Design review of a minibinder against (S)-2-haloacid dehalogenase

The target was an (S)-2-haloacid dehalogenase from the Rhizobium/Agrobacterium group, a type of enzyme that removes the halogen from small halogenated acids.

Target sequence: MPSNCQEEIEVNQNFKAFVFDAYGTLYDVQSVEATVEAAFPGKGSLITSVWRMKQLEYSWLVTLMERYEDFWSLTLRSLNYTLRSLGLSADSQLLQDVAAAYLDLKPYDDARSCLERLQPRRRAILSNGSRSMLSSLTANSGLHQLLDNILSVDVARVFKPAPQAYRLVDEELGVARDQVVFVSSNGFDICGAKSFGFTVVRVARFGGENIKEQMARSEMGGRILYHLMRGSAEALDYPADFTVRSLSEIPDLFSNQERKG

Starting binder, 79 residues: SEKEARRRKTQVYLNFTLIQAAIKEGEKRGLSDAEIQAIVNRIIDKVFAYLDELDREGKVPTKEDKQAFIDKVLAEVFA

Backbone model:
């Protein structure tokens, strides 16, 4: 039994569920870029990044305004906003065709292995995505076979980081918040989950990119802006309990949870 | 390949269209979350089976073919 290694000492031994964020954590949101580039040549990276930033901003705005619309609606609205801001236009069919890329995001290479290696431990998604978006996304990627529960904020009718969104985990899974490991790459979500009382693992998805090198090349495109806005931990004093560079590290990090073979 | 991309586009369209309609209809009927999930799982299986059959036949479905499939599946899963 490992009991004397500072870095391997478990602080909490009774986790019942591993709950994952979807967009940016299990699924690479930037994978829509190819679809966007095909529809708007030369602007794929910029549109993709602004679109994601507005999508998140709109989720916060409608929660604060108490005027909930589901994430599919916000995905379409934020795309339309982004295109208009660039002097571009798209009819309703083109907007829906481009937005459909959010239904078919590529999972990160480490997602399937992490979920497989956590078995038989309980594995769930908690996501801003609508129920239809998440069901489609997980089916299209095949990850639905590796998830015990898929929780949409549609049930709470607020978006992360509102505490009511995280309360769905307690309510739907019947687990206490101190029994949850919550996994996210998104700074606002890490803050929300930590302040709610989950044990939080941050996945550093922008590790390995050198912002100084990108700035030195004078590349001020959407990808560098997105990295600046979303690549670092938030400075709000709700740090994750652990930070990993890959989901592959998570099963080993919590291997002491069950003492039996 | 272009064939794989076309299959993938059809898959994404059929899954989302059918799943969205099924969740809406299931809620209208007052089905439980578990019952709706079972219907969604059946839809996913039917979509993949259909795509496999199209591949075996070397067939590219028309818009009308896709709509007929949608109507058939919804009737079957709520029968």
């Amino acid at each position: 039994m490992p009991s004397n290694c500072q870095e391997e000492i478990e602080v909490n031994q009774n986790f019942k569920a591993f709950v994952f964020d979807a967009y940016g954590t299990l699924y690479d949101v930037q994978s829509v870029e190819a679809t966007v580039e095909a529809a708007f040549p030369g602007k794929g990276s910029l549109i993709t990044s602004v679109w994601r930033m507005k999508q998140l901003e709109y989720s916060w705005l409608v929660t604060l305004m108490e005027r909930y619309e589901d994430f599919w609606s916000l995905t379409l609205r934020s795309l339309n906003y982004t295109l208009r801001s660039l002097g571009l236009s798209a009819d309703s069919q083109l907007l829906q065709d481009v937005a459909a890329a959010y239904l078919d995001l590529k999972p990160y290479d480490d997602a399937r292995s992490c979920l497989e290696r956590l078995q038989p431990r309980r594995r769930a998604i908690l996501s801003n995505g609508s129920r239809s978006m998440l069901s489609s996304l997980t089916a299209n990627s095949g990850l639905h076979q590796l998830l015990d529960n898929i929780l949409s904020v549609d049930v709470a009718r607020v978006f992360k980081p509102a505490p009511q969104a995280y309360r769905l985990v307690d309510e739907e899974l019947g687990v206490a918040r101190d029994q949850v490991v919550f996994v996210s790459s998104n700074g606002f979500d890490i803050c929300g989950a930590k302040s709610f009382g989950f044990t939080v693992v941050r996945v550093a998805r922008f590790g390995g990119e050198n912002i100084k090198e990108q700035m030195a090349r004078s590349e001020m495109g959407g990808r560098i802006l997105y990295h600046l806005m979303r690549g670092s931990a938030e400075a709000l004093d709700y740090p994750a309990d652990f930070t990993v560079r890959s989901l592959s590290e998570i099963p080993d990090l919590f291997s002491n949870q069950e003492r039996k073979g | 390949s272009e064939k794989e991309a076309r299959r993938r586009k059809t898959q994404v369209y059929l899954n989302f269209t059918l799943i969205q309609a099924a969740i809406k209809e299931g809620e209208k009927r007052g089905l439980s979350d578990a019952e709706i999930q079972a219907i969604v799982n059946r839809i996913i299986d039917k979509v993949f089976a259909y795509l496999d059959e199209l591949d075996r036949e070397g067939k590219v479905p028309t818009k009308e073919d896709k709509q007929a499939f949608i109507d058939k599946v919804l009737a079957e899963v709520f029968a």

The site was mostly helical. It centered on the target's stretch from Arg131 to His144, flanked by Trp72, Leu103 and Asp104. The binder laid its first helix across this surface, with further contacts from its second. A script chose each swap and applied it to the baseline, meaning the best design so far. All structures and outcomes here came from computational prediction, and none was measured in an assay.

The first step was Q20E, which in silico raised affinity for the target. The binder's Gln20, on the first helix, had rested against the target's Ser132, and Glu20 did the same. Glutamate keeps roughly the shape of glutamine while adding a negative charge, but the unchanged contact did not explain the gain. Q20E entered the baseline.

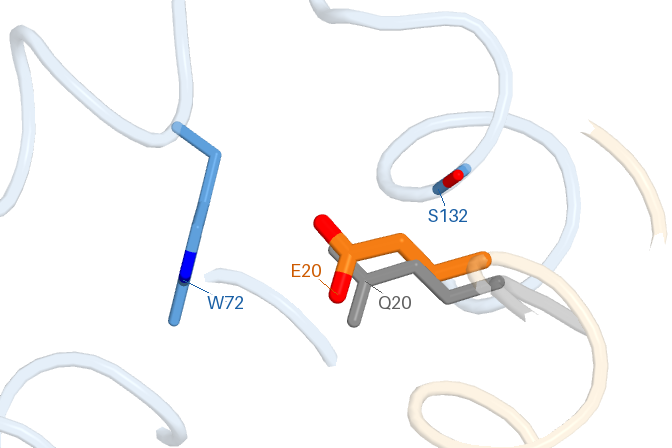
Q20E beside the target's Trp72 and Ser132, with the old side chain in gray, the new one in orange and target residues in blue. In every panel, a dashed line is a polar contact in that particular model; only those that persist from model to model count as bonds in the text.

For I19F, also on the first helix, the predicted binding verdict was favorable. In the baseline, Ile19 had leaned on the target's Ser135, whereas Phe19 spread over Ser132, Ser135, Ser136 and Ala139. Such small side chains leave a shallow surface that a flat ring could plausibly cover well. Elsewhere, the binder's Glu20 gained a hydrogen bond to Ser132, its Glu27 a salt bridge to Arg131, and its Ile44 a contact with His144. The binder's Phe16 lost touch with Ser136, and its Asp33 lost a backbone hydrogen bond with Arg131. The swap was carried forward.

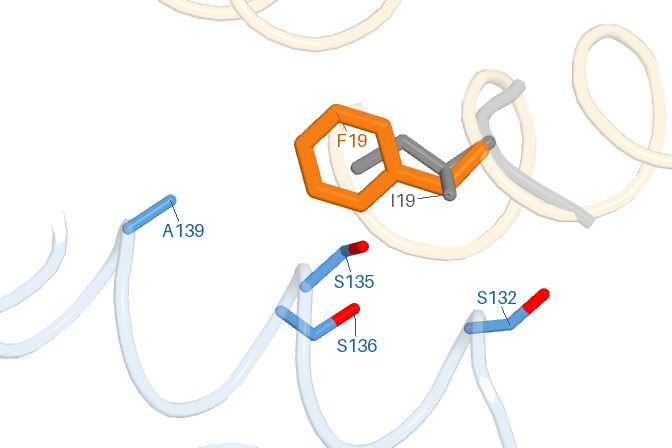
I19F with the target's Ser132, Ser135, Ser136 and Ala139.

A5K yielded a binder predicted to be about equivalent to the baseline. Near the start of the first helix, neither alanine nor lysine made a lasting contact with the target, so the added charge presumably had nothing to act on. Ala5 stayed.

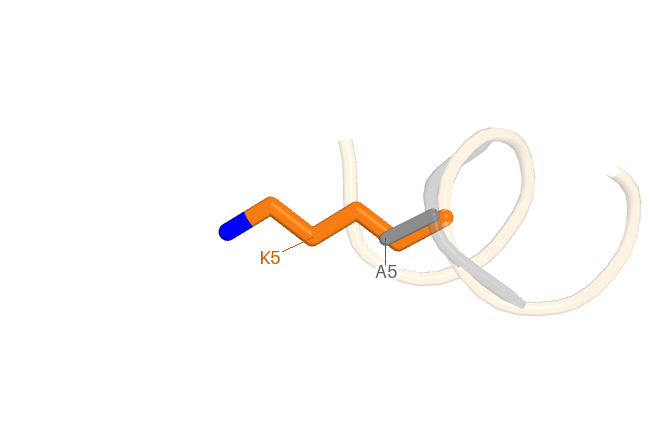
A5K, with no target residue near enough to be drawn.

With F16Q, the binder was expected to hold the target less avidly. Its Phe16, in the middle of the first helix, had nestled against the target's Trp72, Leu103, Ser132 and Met133. Gln16 retained only Leu103, and the binder's Phe19 and Glu20 also stopped packing against Ser132. A polar amide was probably a poor substitute for a ring in this largely hydrophobic patch, and the effect seemed to spread along the helix. Phe16 was retained.

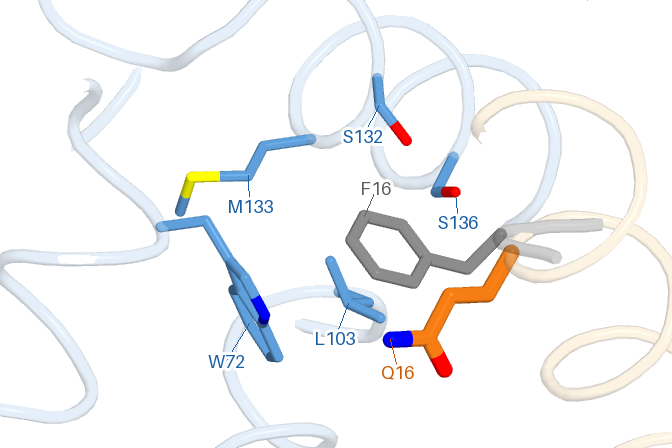
F16Q among the target's Trp72, Leu103, Ser132, Met133 and Ser136.

The computed outcome of V12R was negative for binding. Val12, a turn earlier on the same helix, had sat against the target's Leu103 and Asp104. Arg12 kept both and reached Ala100, but formed no salt bridge with Asp104. Meanwhile the binder's Arg8 lost its hydrogen bond to the backbone of the target's Asn140, and Phe19 came away from Ala139. The long, charged side chain may have unsettled its neighbors in a spot better suited to a compact nonpolar one. The swap was dropped.

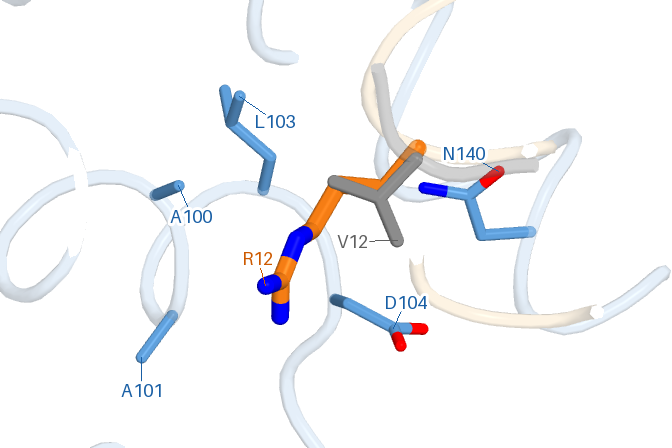
V12R near the target's Ala100, Ala101, Leu103, Asp104 and Asn140.

With N15F in place, predicted binding rose. The binder's Asn15, on the first helix, had made a hydrogen bond to the target's Asn140. Phe15 gave that up and lay against Ala139 instead. An exposed hydrogen bond competes with water and can be worth little, so covering the alanine's methyl group was probably the better trade. The baseline now carried Q20E+I19F+N15F.

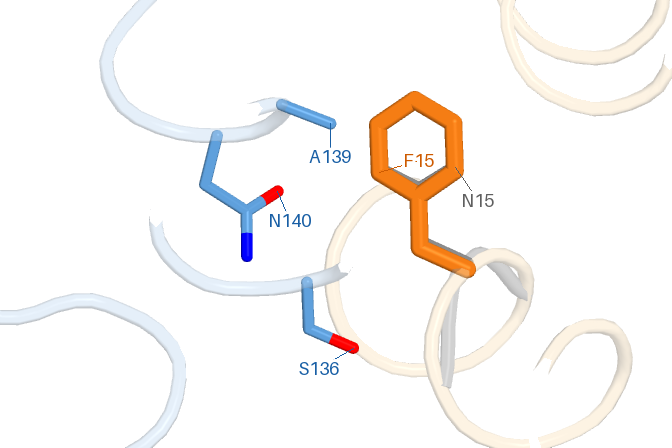
N15F beside the target's Ser136, Ala139 and Asn140.

In silico, I36L left affinity essentially unaltered. Ile36, on the binder's second helix, had pressed against the target's Arg131, while Leu36 only grazed it. Moving the side chain's branch point loosened the contact at no clear cost, suggesting that it contributed little. The baseline kept Ile36.

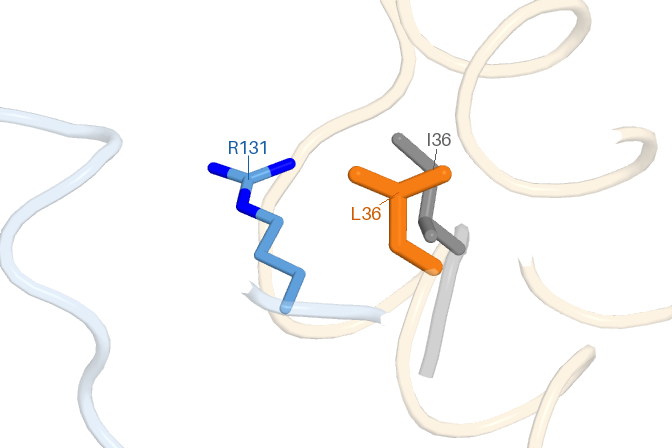
I36L next to the target's Arg131.

The modelled verdict on F19G was strongly unfavorable. The binder's Phe19 had covered the target's Ser132, Ser135 and Ser136, but Gly19 made only a glancing contact with Ser132. The hydrogen bond from the binder's Glu20 to that serine also disappeared. Removing the ring likely left a gap in the center of the interface, and glycine's flexibility may have weakened the helix too. Phe19 remained.

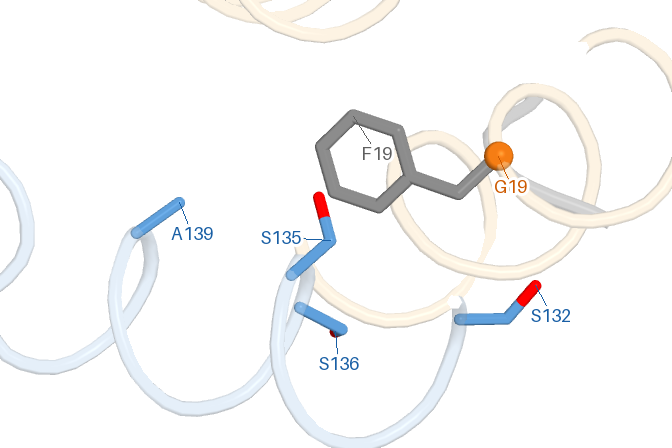
F19G with the target's Ser132, Ser135, Ser136 and Ala139.

F48H gave a design whose predicted binding roughly matched the baseline's. Phe48, on the binder's second helix, had only brushed the target's Ala139, and the smaller, more polar His48 had no persistent contact. There was apparently little to lose at this edge of the interface. The swap was not adopted.

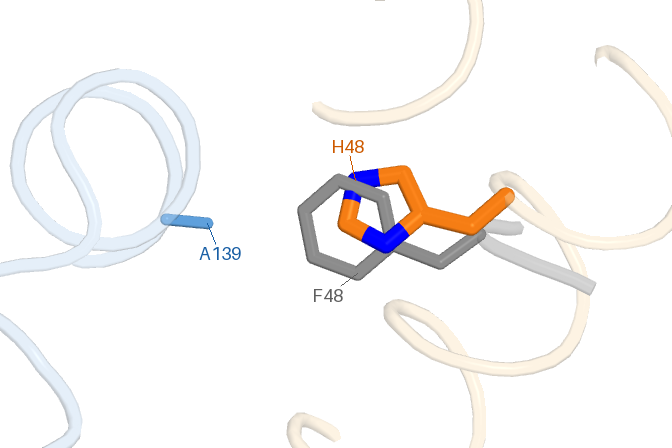
F48H near the target's Ala139.

With V12I, the binder was expected to bind much as before. Like the valine, Ile12 rested on the target's Leu103 and Asp104. Both side chains are nonpolar and branch close to the backbone, and the extra carbon seemed to fit without adding anything useful. Val12 stayed in the baseline.

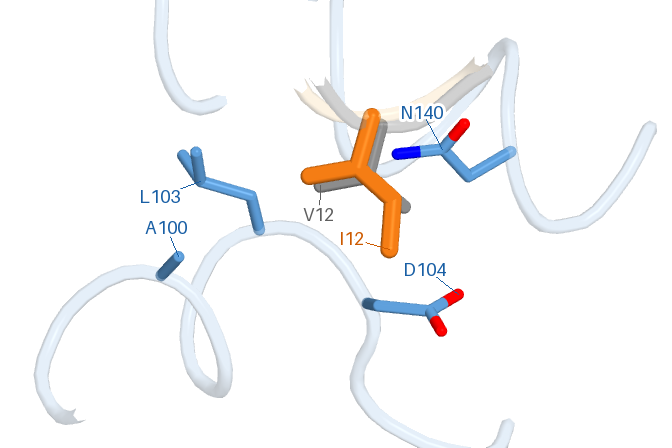
V12I among the target's Ala100, Leu103, Asp104 and Asn140.

The computed outcome of D33W was about flat. Asp33, on the binder's second helix, had formed a salt bridge with the target's Arg131 while sitting near the like charge of Glu172. Trp33 lay against Arg131 and made a hydrogen bond to the backbone of the target's Ile150, while the binder's Ile36 lost its contact with Arg131. The new contacts and the relief of repulsion may have roughly offset the losses. Asp33 was kept.

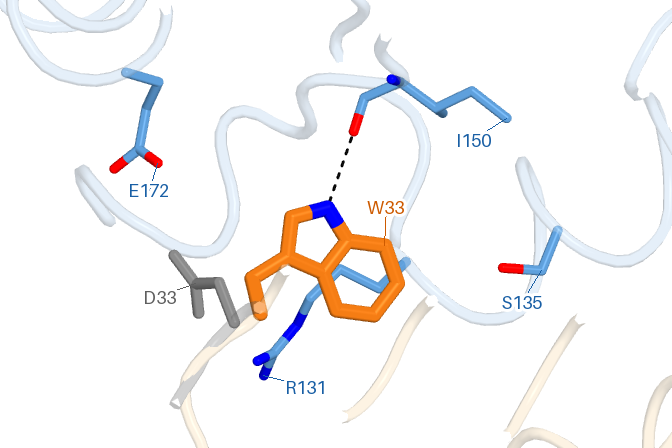
D33W with the target's Arg131, Ser135, Ile150 and Glu172.

With F19N in place, predicted binding fell sharply. Where the binder's Phe19 had spanned the target's Ser132, Ser135 and Ser136, Asn19 touched Ser132 and made a hydrogen bond to Ser136. Pairing an amide with a serine is reasonable chemistry, but it did not make up for the ring. Taken with the isoleucine and glycine results, this suggested that broad nonpolar coverage mattered most here. The baseline was unchanged.

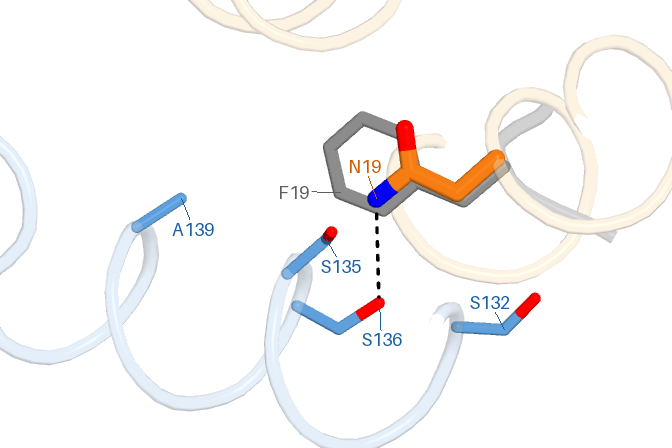
F19N facing the target's Ser132, Ser135, Ser136 and Ala139.

In silico, Q11N lowered affinity by a large margin. Gln11, on the binder's first helix, had made a hydrogen bond to the target's Asn140. Asn11 still made one, and the binder's Arg8 even gained packing against the target's Asp104, so the contacts did not account for the drop. The shorter side chain might have strained the bond's geometry, and asparagine is less at home in a helix, but both explanations were conjecture. Gln11 was retained.

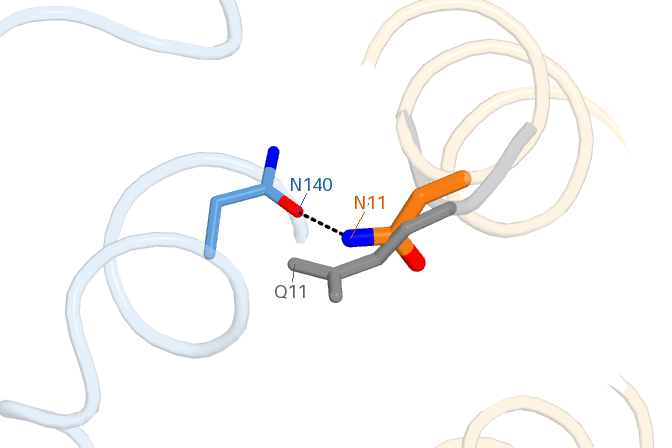
Q11N beside the target's Asn140.

For F15W, the predicted verdict was heavily unfavorable. The binder's Phe15 had rested on the target's Ala139, and Trp15 touched both Ala139 and Asn140. However, Ile44 on the second helix lost its contact with the target's His144. The larger ring system may have been too bulky, shifting the binder away from that side of the site. Phe15 stayed.

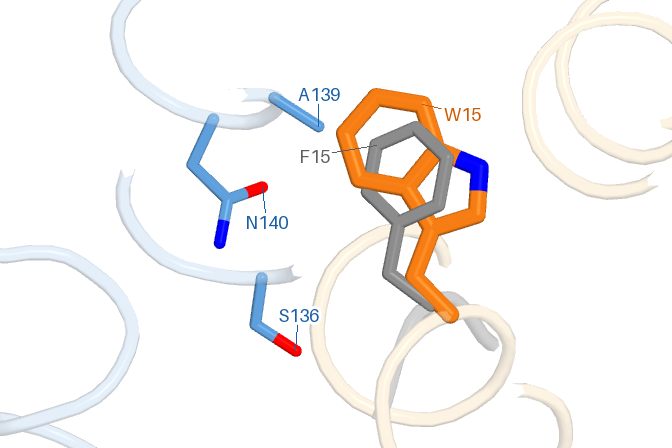
F15W with the target's Ser136, Ala139 and Asn140.

E20K yielded a binder modelled as roughly equal to the baseline. The binder's Glu20 had packed against the target's Ser132 and made a hydrogen bond to it, while lying near the negative Asp70. Lys20 kept the packing but had neither the bond nor the repulsion, changes that may have cancelled. Since reversing the charge made so little difference, the earlier gain over glutamine could not simply be credited to negative charge. Glu20 remained.

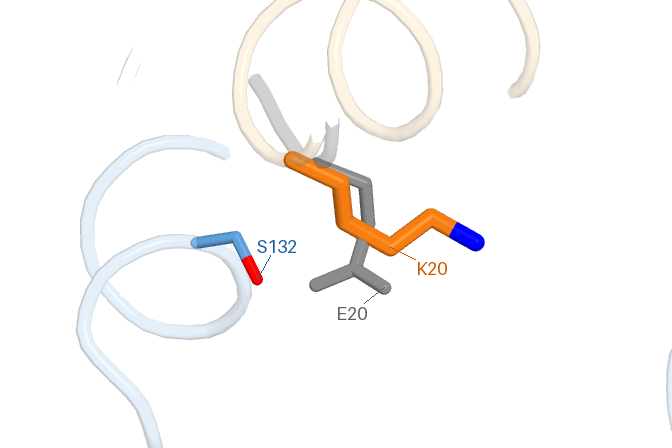
E20K next to the target's Ser132.

With V12N, the binder was predicted to bind less avidly. Its Val12 had contacted the target's Leu103 and Asp104. Asn12 stayed against Asp104 and made hydrogen bonds to it and to Asn140, but lost Leu103. The new bonds apparently did not repay the loss of nonpolar contact. Arginine had also fared worse here despite touching Leu103, while isoleucine was tolerated, which pointed to a preference for compact hydrophobic side chains. The swap was discarded.

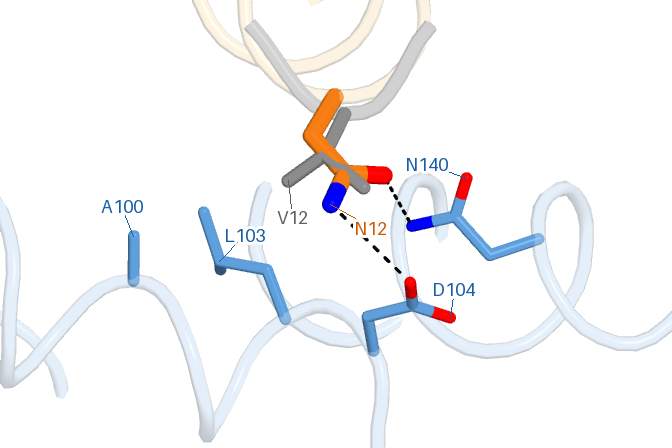
V12N among the target's Ala100, Leu103, Asp104 and Asn140.

The best design overall was therefore Q20E+I19F+N15F. Its predicted binding was far better than that of the starting binder, and its interface was modelled with confidence.

Final binder: SEKEARRRKTQVYLFFTLFEAAIKEGEKRGLSDAEIQAIVNRIIDKVFAYLDELDREGKVPTKEDKQAFIDKVLAEVFA

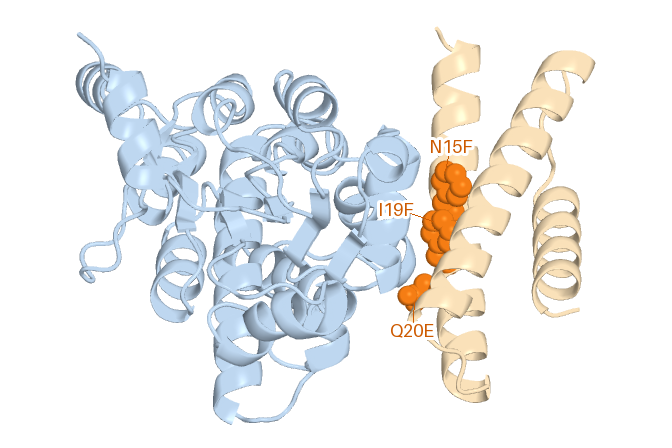
The whole final complex, with the target in pale blue, the binder in pale orange and the side chains that differ from the start as orange spheres.

For this target, the predictions favored a first helix with a nonpolar, aromatic center. Phenylalanine was the best residue tried at binder position 16, against the target's Trp72, Leu103 and Met133. The same held at 19, over Ser132, Ser135 and Ser136, and at 15, on Ala139. Position 12 suited valine or isoleucine against Leu103, and position 11 favored glutamine as the partner for Asn140. At position 20, beside Ser132, glutamate outperformed glutamine and lysine did about as well as glutamate.

Around that center, salt bridges joined the binder's Arg8 to the target's Asp104, and its Glu27 and Asp33 to Arg131. The binder's Ile23 and Ile44 added packing, though of these supporting residues only Asp33 was varied. Positions 5, 33, 36 and 48 each tolerated the swap tried without benefiting from it. The predictions argued against small or polar replacements for the central rings, tryptophan at 15, arginine or asparagine at 12, and shortening Gln11 to asparagine. Extra contacts or hydrogen bonds alone were no reliable sign of a better design.